# Side chains at the interface of an antibody Fv and ThiS

Our target was the thiamine biosynthesis protein ThiS, from Actinomycetes.

Target sequence: MELTVNGDTVQIDGPVDVPKLLAHMGFPDRGIAVAVDGVVRPKTLWSEEIGDYSEIDVLTAVQGG

Starting Fv, with VH and VL each numbered sequentially: VH: QVQLVQSGAEVKKPGASVKVSCKAFGYDFTTARIHWVRQAPGQGLEWVGWILPVFGITKYAQKFQGRVTMTRDTSISTAYMELSRLRSDDTAVYYCARQEKPRGRFTLGVWGQGTMVTVSS VL: DIQMTQSPSSVSASVGDRVTIACRASQDVYDFLNWYQQRPGKAPQLLIYAASNLQSGVPSRFSGSGSGTDFTLTINSLQPEDFATYYCQQSKSSLFTFGGGTKLEIK

The predicted pose of the binder on its target:
Amino acid sequence: MELTVNGDTVQIDGPVDVPKLLAHMGFPDRGIAVAVDGVVRPKTLWSEEIGDYSEIDVLTAVQGG
Amino acid sequence: QVQLVQSGAEVKKPGASVKVSCKAFGYDFTTARIHWVRQAPGQGLEWVGWILPVFGITKYAQKFQGRVTMTRDTSISTAYMELSRLRSDDTAVYYCARQEKPRGRFTLGVWGQGTMVTVSS
Amino acid sequence: DIQMTQSPSSVSASVGDRVTIACRASQDVYDFLNWYQQRPGKAPQLLIYAASNLQSGVPSRFSGSGSGTDFTLTINSLQPEDFATYYCQQSKSSLFTFGGGTKLEIK
Repeated sequence: MELTVNGDTVQIDGPVDVPKLLAHMGFPDRGIAVAVDGVVRPKTLWSEEIGDYSEIDVLTAVQGG
Repeated sequence: QVQLVQSGAEVKKPGASVKVSCKAFGYDFTTARIHWVRQAPGQGLEWVGWILPVFGITKYAQKFQGRVTMTRDTSISTAYMELSRLRSDDTAVYYCARQEKPRGRFTLGVWGQGTMVTVSS
Repeated sequence: DIQMTQSPSSVSASVGDRVTIACRASQDVYDFLNWYQQRPGKAPQLLIYAASNLQSGVPSRFSGSGSGTDFTLTINSLQPEDFATYYCQQSKSSLFTFGGGTKLEIK
């Protein structure tokens, strides 16, 4: 499946949720915020599936973007 | 009825800074990137960068790194682009544009009217 | 950075003609290629996205083709309102880049 992460295209085998995406990209799972299609996804919803062609944006507590 | 409305024309001297605003109407401002694109008189389009309003994260073209700053104020649905250490070749119309994603592909589908910035001594 | 090269830089044509405009990317952009139309004194407007899809409201005389590095915009049966400047733009990278533009002039 195809996603964008912070504006760049990423290919990843589905199904995908936030934890799988973070692991694939090498992001930590703490001190970050995630938006899916411009809407913040709270950590309680990170297990929800991410759809094909979704726009994912990750903000880290140390560095934005 | 999505619309972007930009601030008025500016005249600046070399070495100064300019800050252009782009106010969004008719959609949730926080959800979509705002891009800035400039066009010098008689020249082509030049991409400057984008901001994602929900997080305030940005990306800039290498040419503008260190001179451009993009910000936003979500309480008034407004994006800003500030360009510092102006020189005469920064004279251009500066456009803001909203990113869209038809069929999973990014486009610039809604454009502001443009803001003329003139840098002259 | 992905560089976009358009050709020709300008073209002179008559109403009713068929015109093609080429765009070449410095690296593979797949179908992440958009075309914009800019009439004099106006902001650009999206014309075609994902290489070949017409934006809503765009007349069917416009078409886009290509993938990878080579793309073409075609205008069949030119109308007076089609005399404008056309830009390609890649969105494969989060650092967008535009082609240099092709000015389409009457006659």

Every structure and binding effect here came from prediction, and none was measured.

## Trial 1: VH G104R and R105H

We began in CDR-H3 with VH G104R and R105H, and computed binding stayed about level. The glycine had only grazed target E2 and Y53, whereas the new arginine lay against Y53 and hydrogen-bonded to it. Next door, histidine gave up the salt bridge from VH R105 to target E2. Gain and loss may have cancelled, and the starting design remained the current lead.

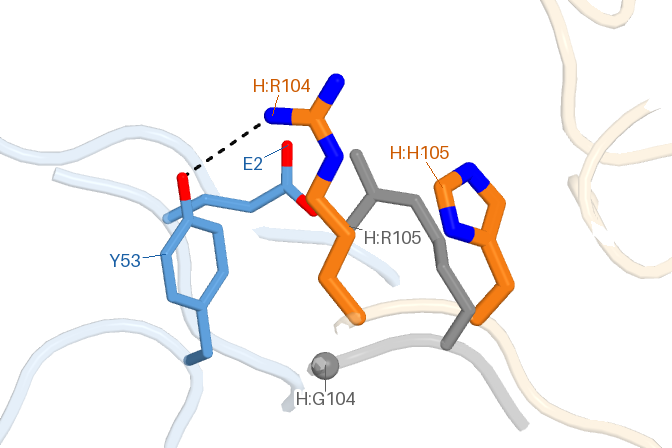
VH G104R and R105H beside target E2 and Y53, with old side chains in gray, new ones in orange and target residues in blue. These views use one predicted model apiece and draw its polar contacts as dashes; some don't hold up in repeat predictions, and the text doesn't count them.

## Trial 2: VH F55M

With VH F55M, in CDR-H2, computed binding went down sharply. The phenylalanine had covered a largely hydrophobic patch, mostly on the target's strands: A33, V34, A35, V40, D57 and L59. The variant could not be placed reliably, but a flexible methionine was plausibly a poor substitute for a broad, rigid ring.

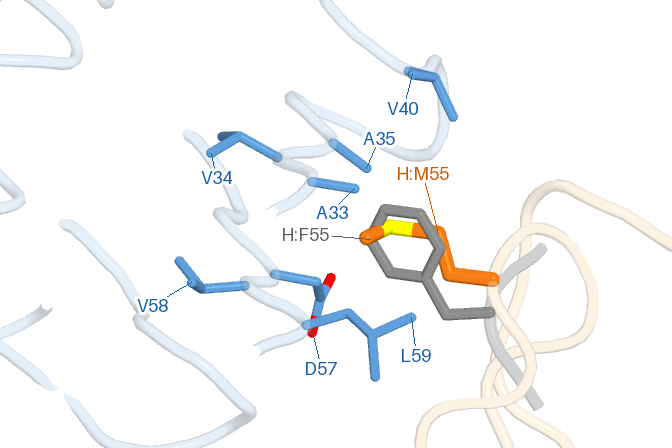
VH F55M at the target patch around A33, A35, V40 and L59.

## Trial 3: VH F55A

VH F55A was a much poorer predicted binder than the current lead. Again no dependable binding mode emerged. A lone methyl group would presumably have left most of that hydrophobic patch uncovered.

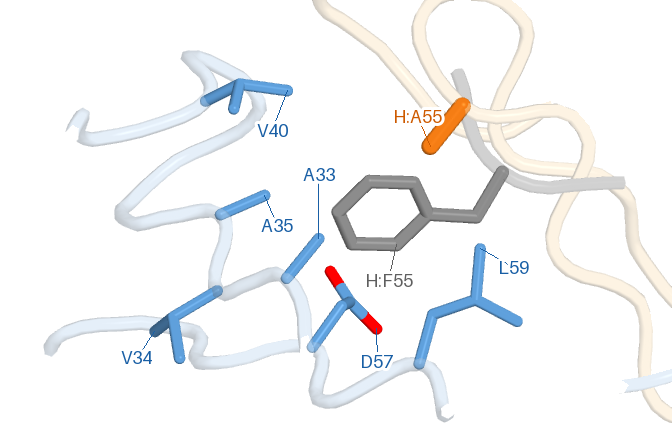
VH F55A with target A33, V34, A35, V40, D57 and L59.

## Trial 4: VH R33A and F55W

Next came VH R33A with F55W, and computed binding went far down. VH R33, in CDR-H1, had formed salt bridges with target E55 and D57, which alanine could not supply. Tryptophan kept position 55 aromatic but may have been too bulky. With no trustworthy structure and both edits made together, the blame could not be divided.

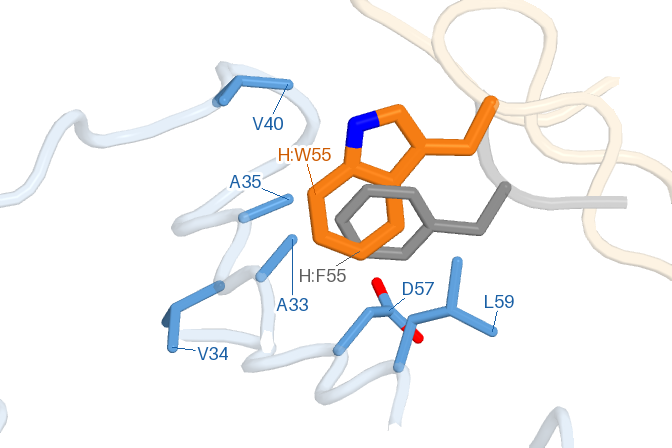
VH F55W at the target patch that includes A35, V40 and L59.

## Trial 5: VL S94D

Over in CDR-L3, VL S94D made a poorer predicted binder. The serine had rested against target G7 and hydrogen-bonded to D8 through both side chain and backbone. The variant's placement was uncertain, though repulsion between the new carboxylate and target D8 was a reasonable explanation.

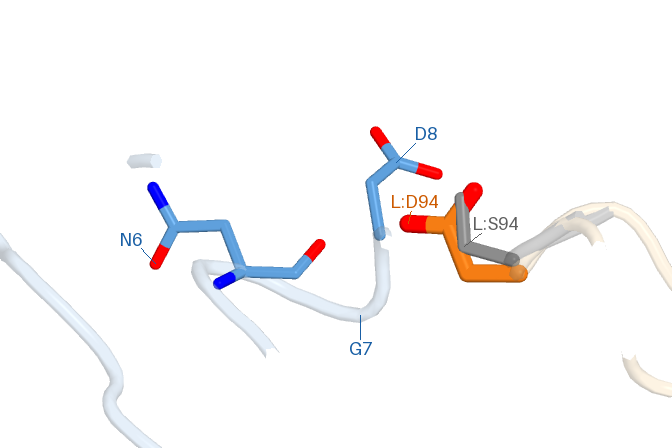
VL S94D, overlaid on the earlier design's pose, near target N6, G7 and D8.

## Trial 6: VH R33N and K101W

When VH R33N was paired with K101W, computed binding went down steeply. VH K101 had formed a salt bridge with target D37, hydrogen-bonded to the backbone of Y53 and leaned on E55, while VH R33 had paired with E55 and D57. No clear pose emerged, but stripping positive charge from opposite this acidic surface was a likely cost.

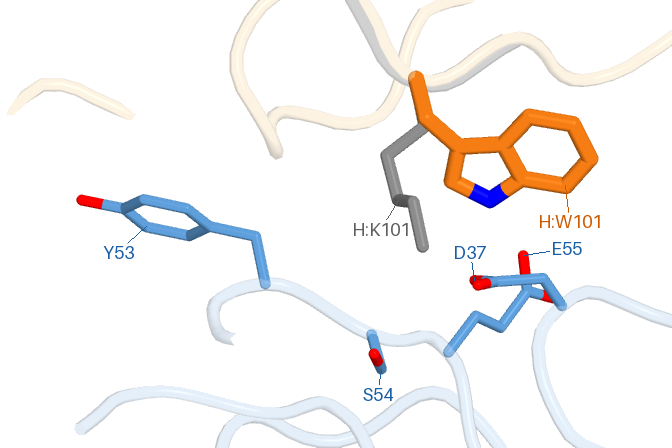
VH K101W, overlaid on the earlier design's pose, with target D37, Y53, S54 and E55.

## Trial 7: VH R33K and VL F96W

VH R33K together with VL F96W gave a much better predicted binder, which became the current lead. Why? The contacts offered little explanation. Lysine kept the salt bridges to target E55 and D57, and neither ring at VL 96 touched the target consistently. Elsewhere, VH I57 settled against target D57, while target D8 lost its salt bridge to VH K59 and its backbone hydrogen bond from VL S94. Neither edit could be credited alone.

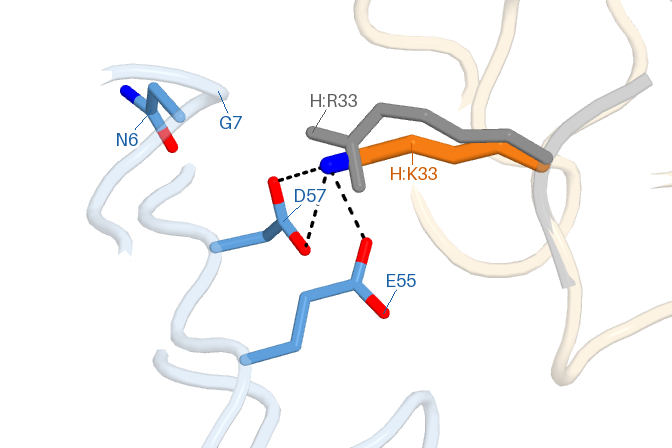
VH R33K with target N6, G7, E55 and D57.

## Trial 8: VH R105Y, VH F106T and VL S94L

On that background, VH R105Y, VH F106T and VL S94L sent computed binding a long way down. Tyrosine lost the salt bridge to target E2, and threonine traded the ring's packing against T4 and E55 for a hydrogen bond to E55. Leucine still touched target G7 and D8 but lacked serine's hydrogen bond. Any of these losses could have mattered.

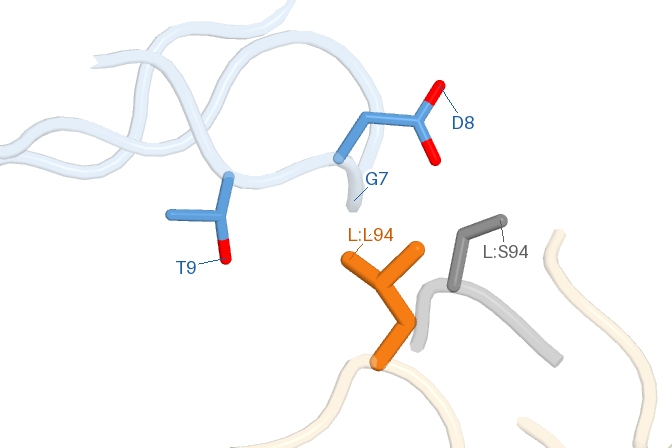
VL S94L beside target G7, D8 and T9.

## Trial 9: VH L52M, VH R105Q and VL S94R

The combination of VH L52M, VH R105Q and VL S94R was a far poorer predicted binder. In the current lead, these positions had respectively touched target D57, paired with E2 and hydrogen-bonded to D8. Arginine may have crowded the site that serine had occupied, but the model was too uncertain to show new contacts.

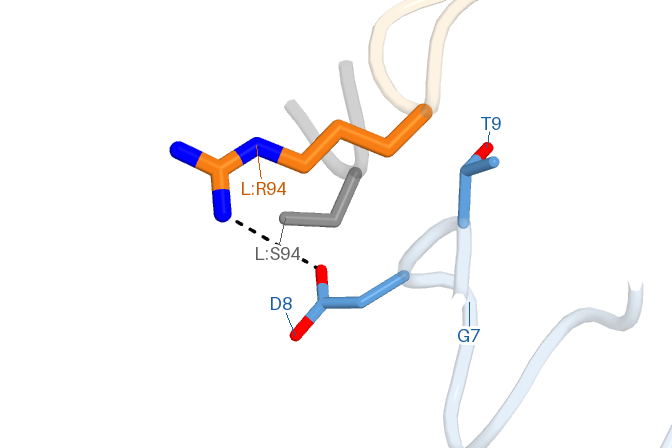
VL S94R with target G7, D8 and T9.

## Trial 10: VH K101H

With VH K101H alone, computed binding went down. Histidine still lay against target D37, but the salt bridge was gone, as was the hydrogen bond to the Y53 backbone. Shorter and mostly neutral, it probably lacked the reach and charge that suited lysine here.

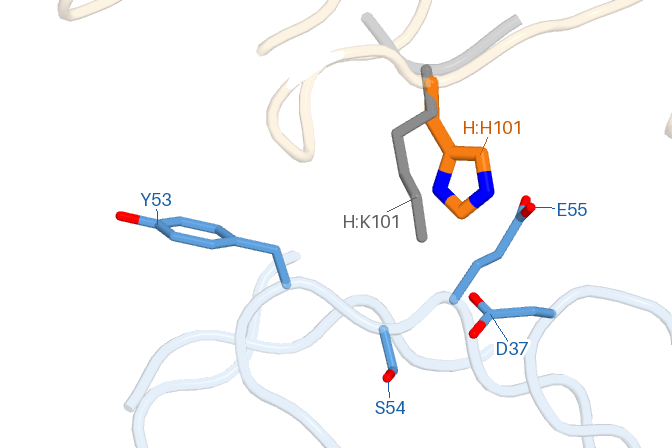
VH K101H among target D37, Y53, S54 and E55.

## Trial 11: VH G104Y

Then came VH G104Y, and computed binding went up. Where glycine had scarcely reached target Y53, tyrosine packed against it, suggesting a benefit from bringing aromatic surfaces together. The edit joined VH R33K and VL F96W in the current lead.

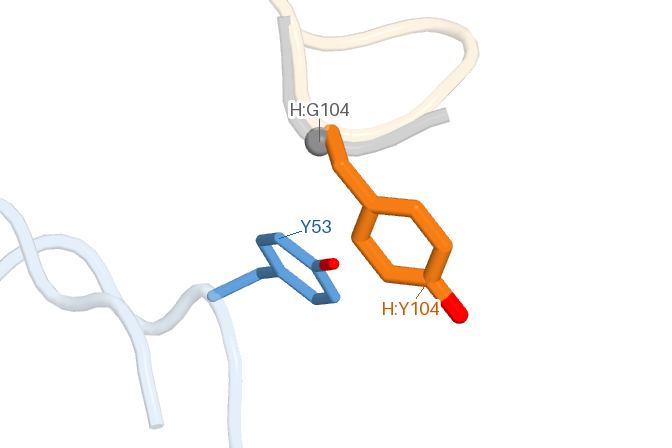
VH G104Y beside target Y53.

## Trial 12: VH Y104D and VL W96F

VH Y104D, with the reversion VL W96F, produced a much poorer predicted binder. Aspartate lost the contact with target Y53 and brought negative charge toward an acidic face, while VL 96 still made no lasting contact. Some contacts formed elsewhere, including a salt bridge from VH K59 to target D8. However, VH R105 let go of target E2, VH F106 left T4, and VL S94 lost its hydrogen bond to D8. Either edit could have contributed.

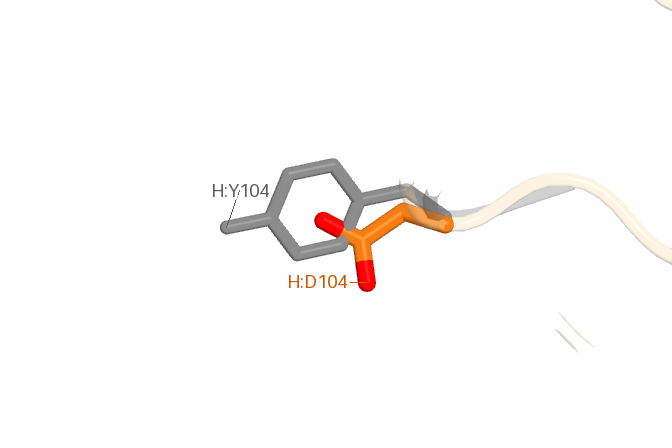
VH Y104D, with the old binder overlaid on the new pose and no target residue close enough to draw.

## Trial 13: VH K33R, L52A and F106R

VH K33R, L52A and F106R left computed binding essentially unchanged, so the current lead stood. VH R33 paired with target E55 but not D57, alanine only brushed D57, and VH R106 hardly reached T4 and E55. The salt bridge from VH R105 to target E2 also disappeared. New contacts may have compensated: VH T30 hydrogen-bonded to the backbone of target G38, VH W50 met G7, and VH V54 met A35.

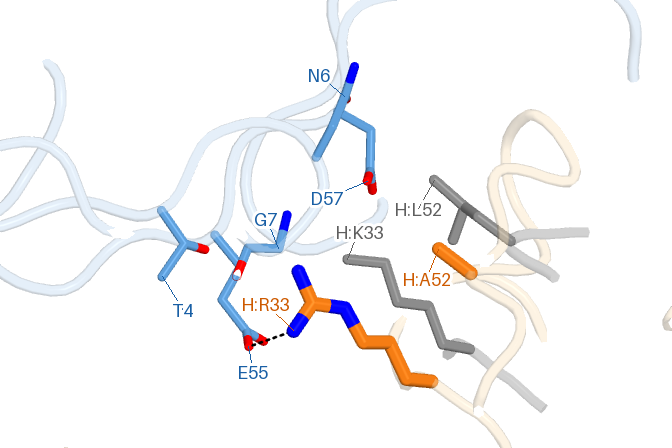
VH K33R and L52A with target T4, N6, G7, E55 and D57.

## Trial 14: VH K101H and Y104M

After VH K101H and Y104M, computed binding went down heavily. Neither new side chain held on to the target, so these positions lost their links to target D37 and Y53. Histidine had already been unfavorable alone, and removing the tyrosine ring may have added to the cost.

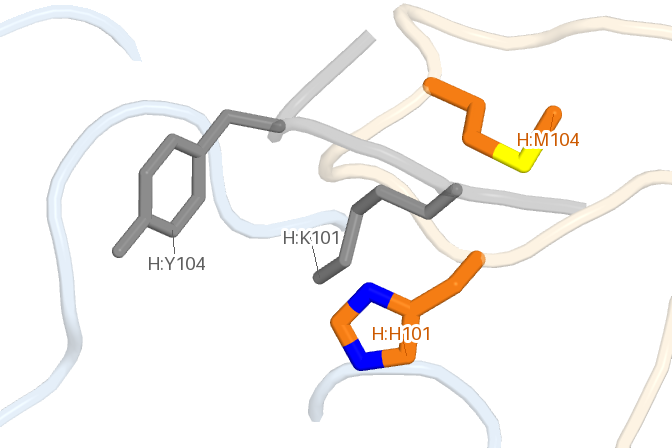
VH K101H and Y104M, with the old binder overlaid on the new pose and no target residue within drawing range.

## Trial 15: VH K33R, VH F106R and VL W96F

VH K33R, VH F106R and VL W96F yielded a better predicted binder, and all were carried forward. VH R33 kept the salt bridges to target E55 and D57, and VH R106 exchanged phenylalanine's contact with T4 for a salt bridge to E55. VL 96 still had no steady partner, and among other shifts, VH Y104 came off target Y53.

The added charge pairing plausibly helped, although no trial isolated it. Trial 13 had carried the same arginines without a gain, but with alanine at VH 52 and tryptophan at VL 96, so their surroundings seemed to matter.

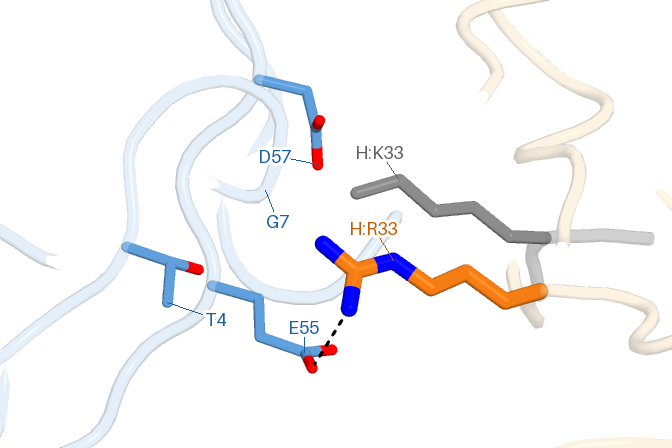
VH K33R with target T4, G7, E55 and D57.

## What the predictions favored

Trial 15 gave the best design overall, a far better predicted binder than the start, with a confidently modelled interface. Because the edits of trial 7 had been reversed, it differed from the start only by VH G104Y and F106R.

Final sequences: VH: QVQLVQSGAEVKKPGASVKVSCKAFGYDFTTARIHWVRQAPGQGLEWVGWILPVFGITKYAQKFQGRVTMTRDTSISTAYMELSRLRSDDTAVYYCARQEKPRYRRTLGVWGQGTMVTVSS VL: DIQMTQSPSSVSASVGDRVTIACRASQDVYDFLNWYQQRPGKAPQLLIYAASNLQSGVPSRFSGSGSGTDFTLTINSLQPEDFATYYCQQSKSSLFTFGGGTKLEIK

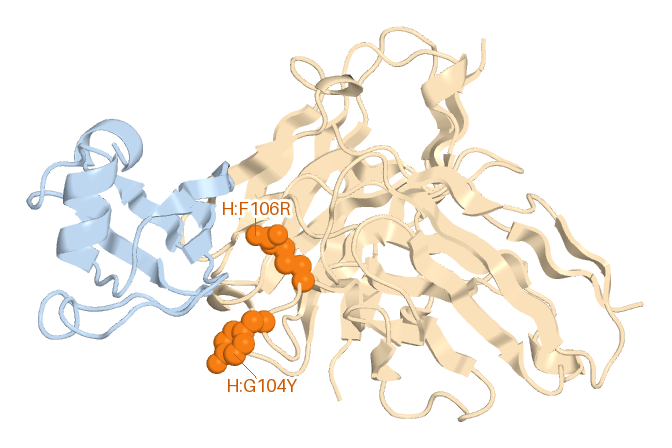
The whole final complex, with the target in pale blue, the binder in pale orange and the side chains that differ from the start as orange spheres.

So what did ThiS want from a binder? The predictions favored long, positively charged side chains facing its acids: arginine or lysine at VH 33 for target E55 and D57, lysine at VH 101 for D37, and, in the final setting, arginine at VH 106 for E55. In that model, VH K59 and VL K92 also paired with target D8 and E2, respectively.

They also favored phenylalanine at VH 55 on the hydrophobic patch, and a small hydrogen-bonding serine at VL 94 beside target G7 and D8. Tyrosine was preferred at VH 104, although in the final model it was VL F32 that lay against target Y53.

The predictions argued against a small or flexible replacement for VH F55, and against losing the charge at VH 101. They also disfavored aspartate at VL 94. Less certainly, since these edits came only in combinations, they disfavored bulk at VL 94, a neutral residue at VH 33, tryptophan at VH 55 and an acid at VH 104.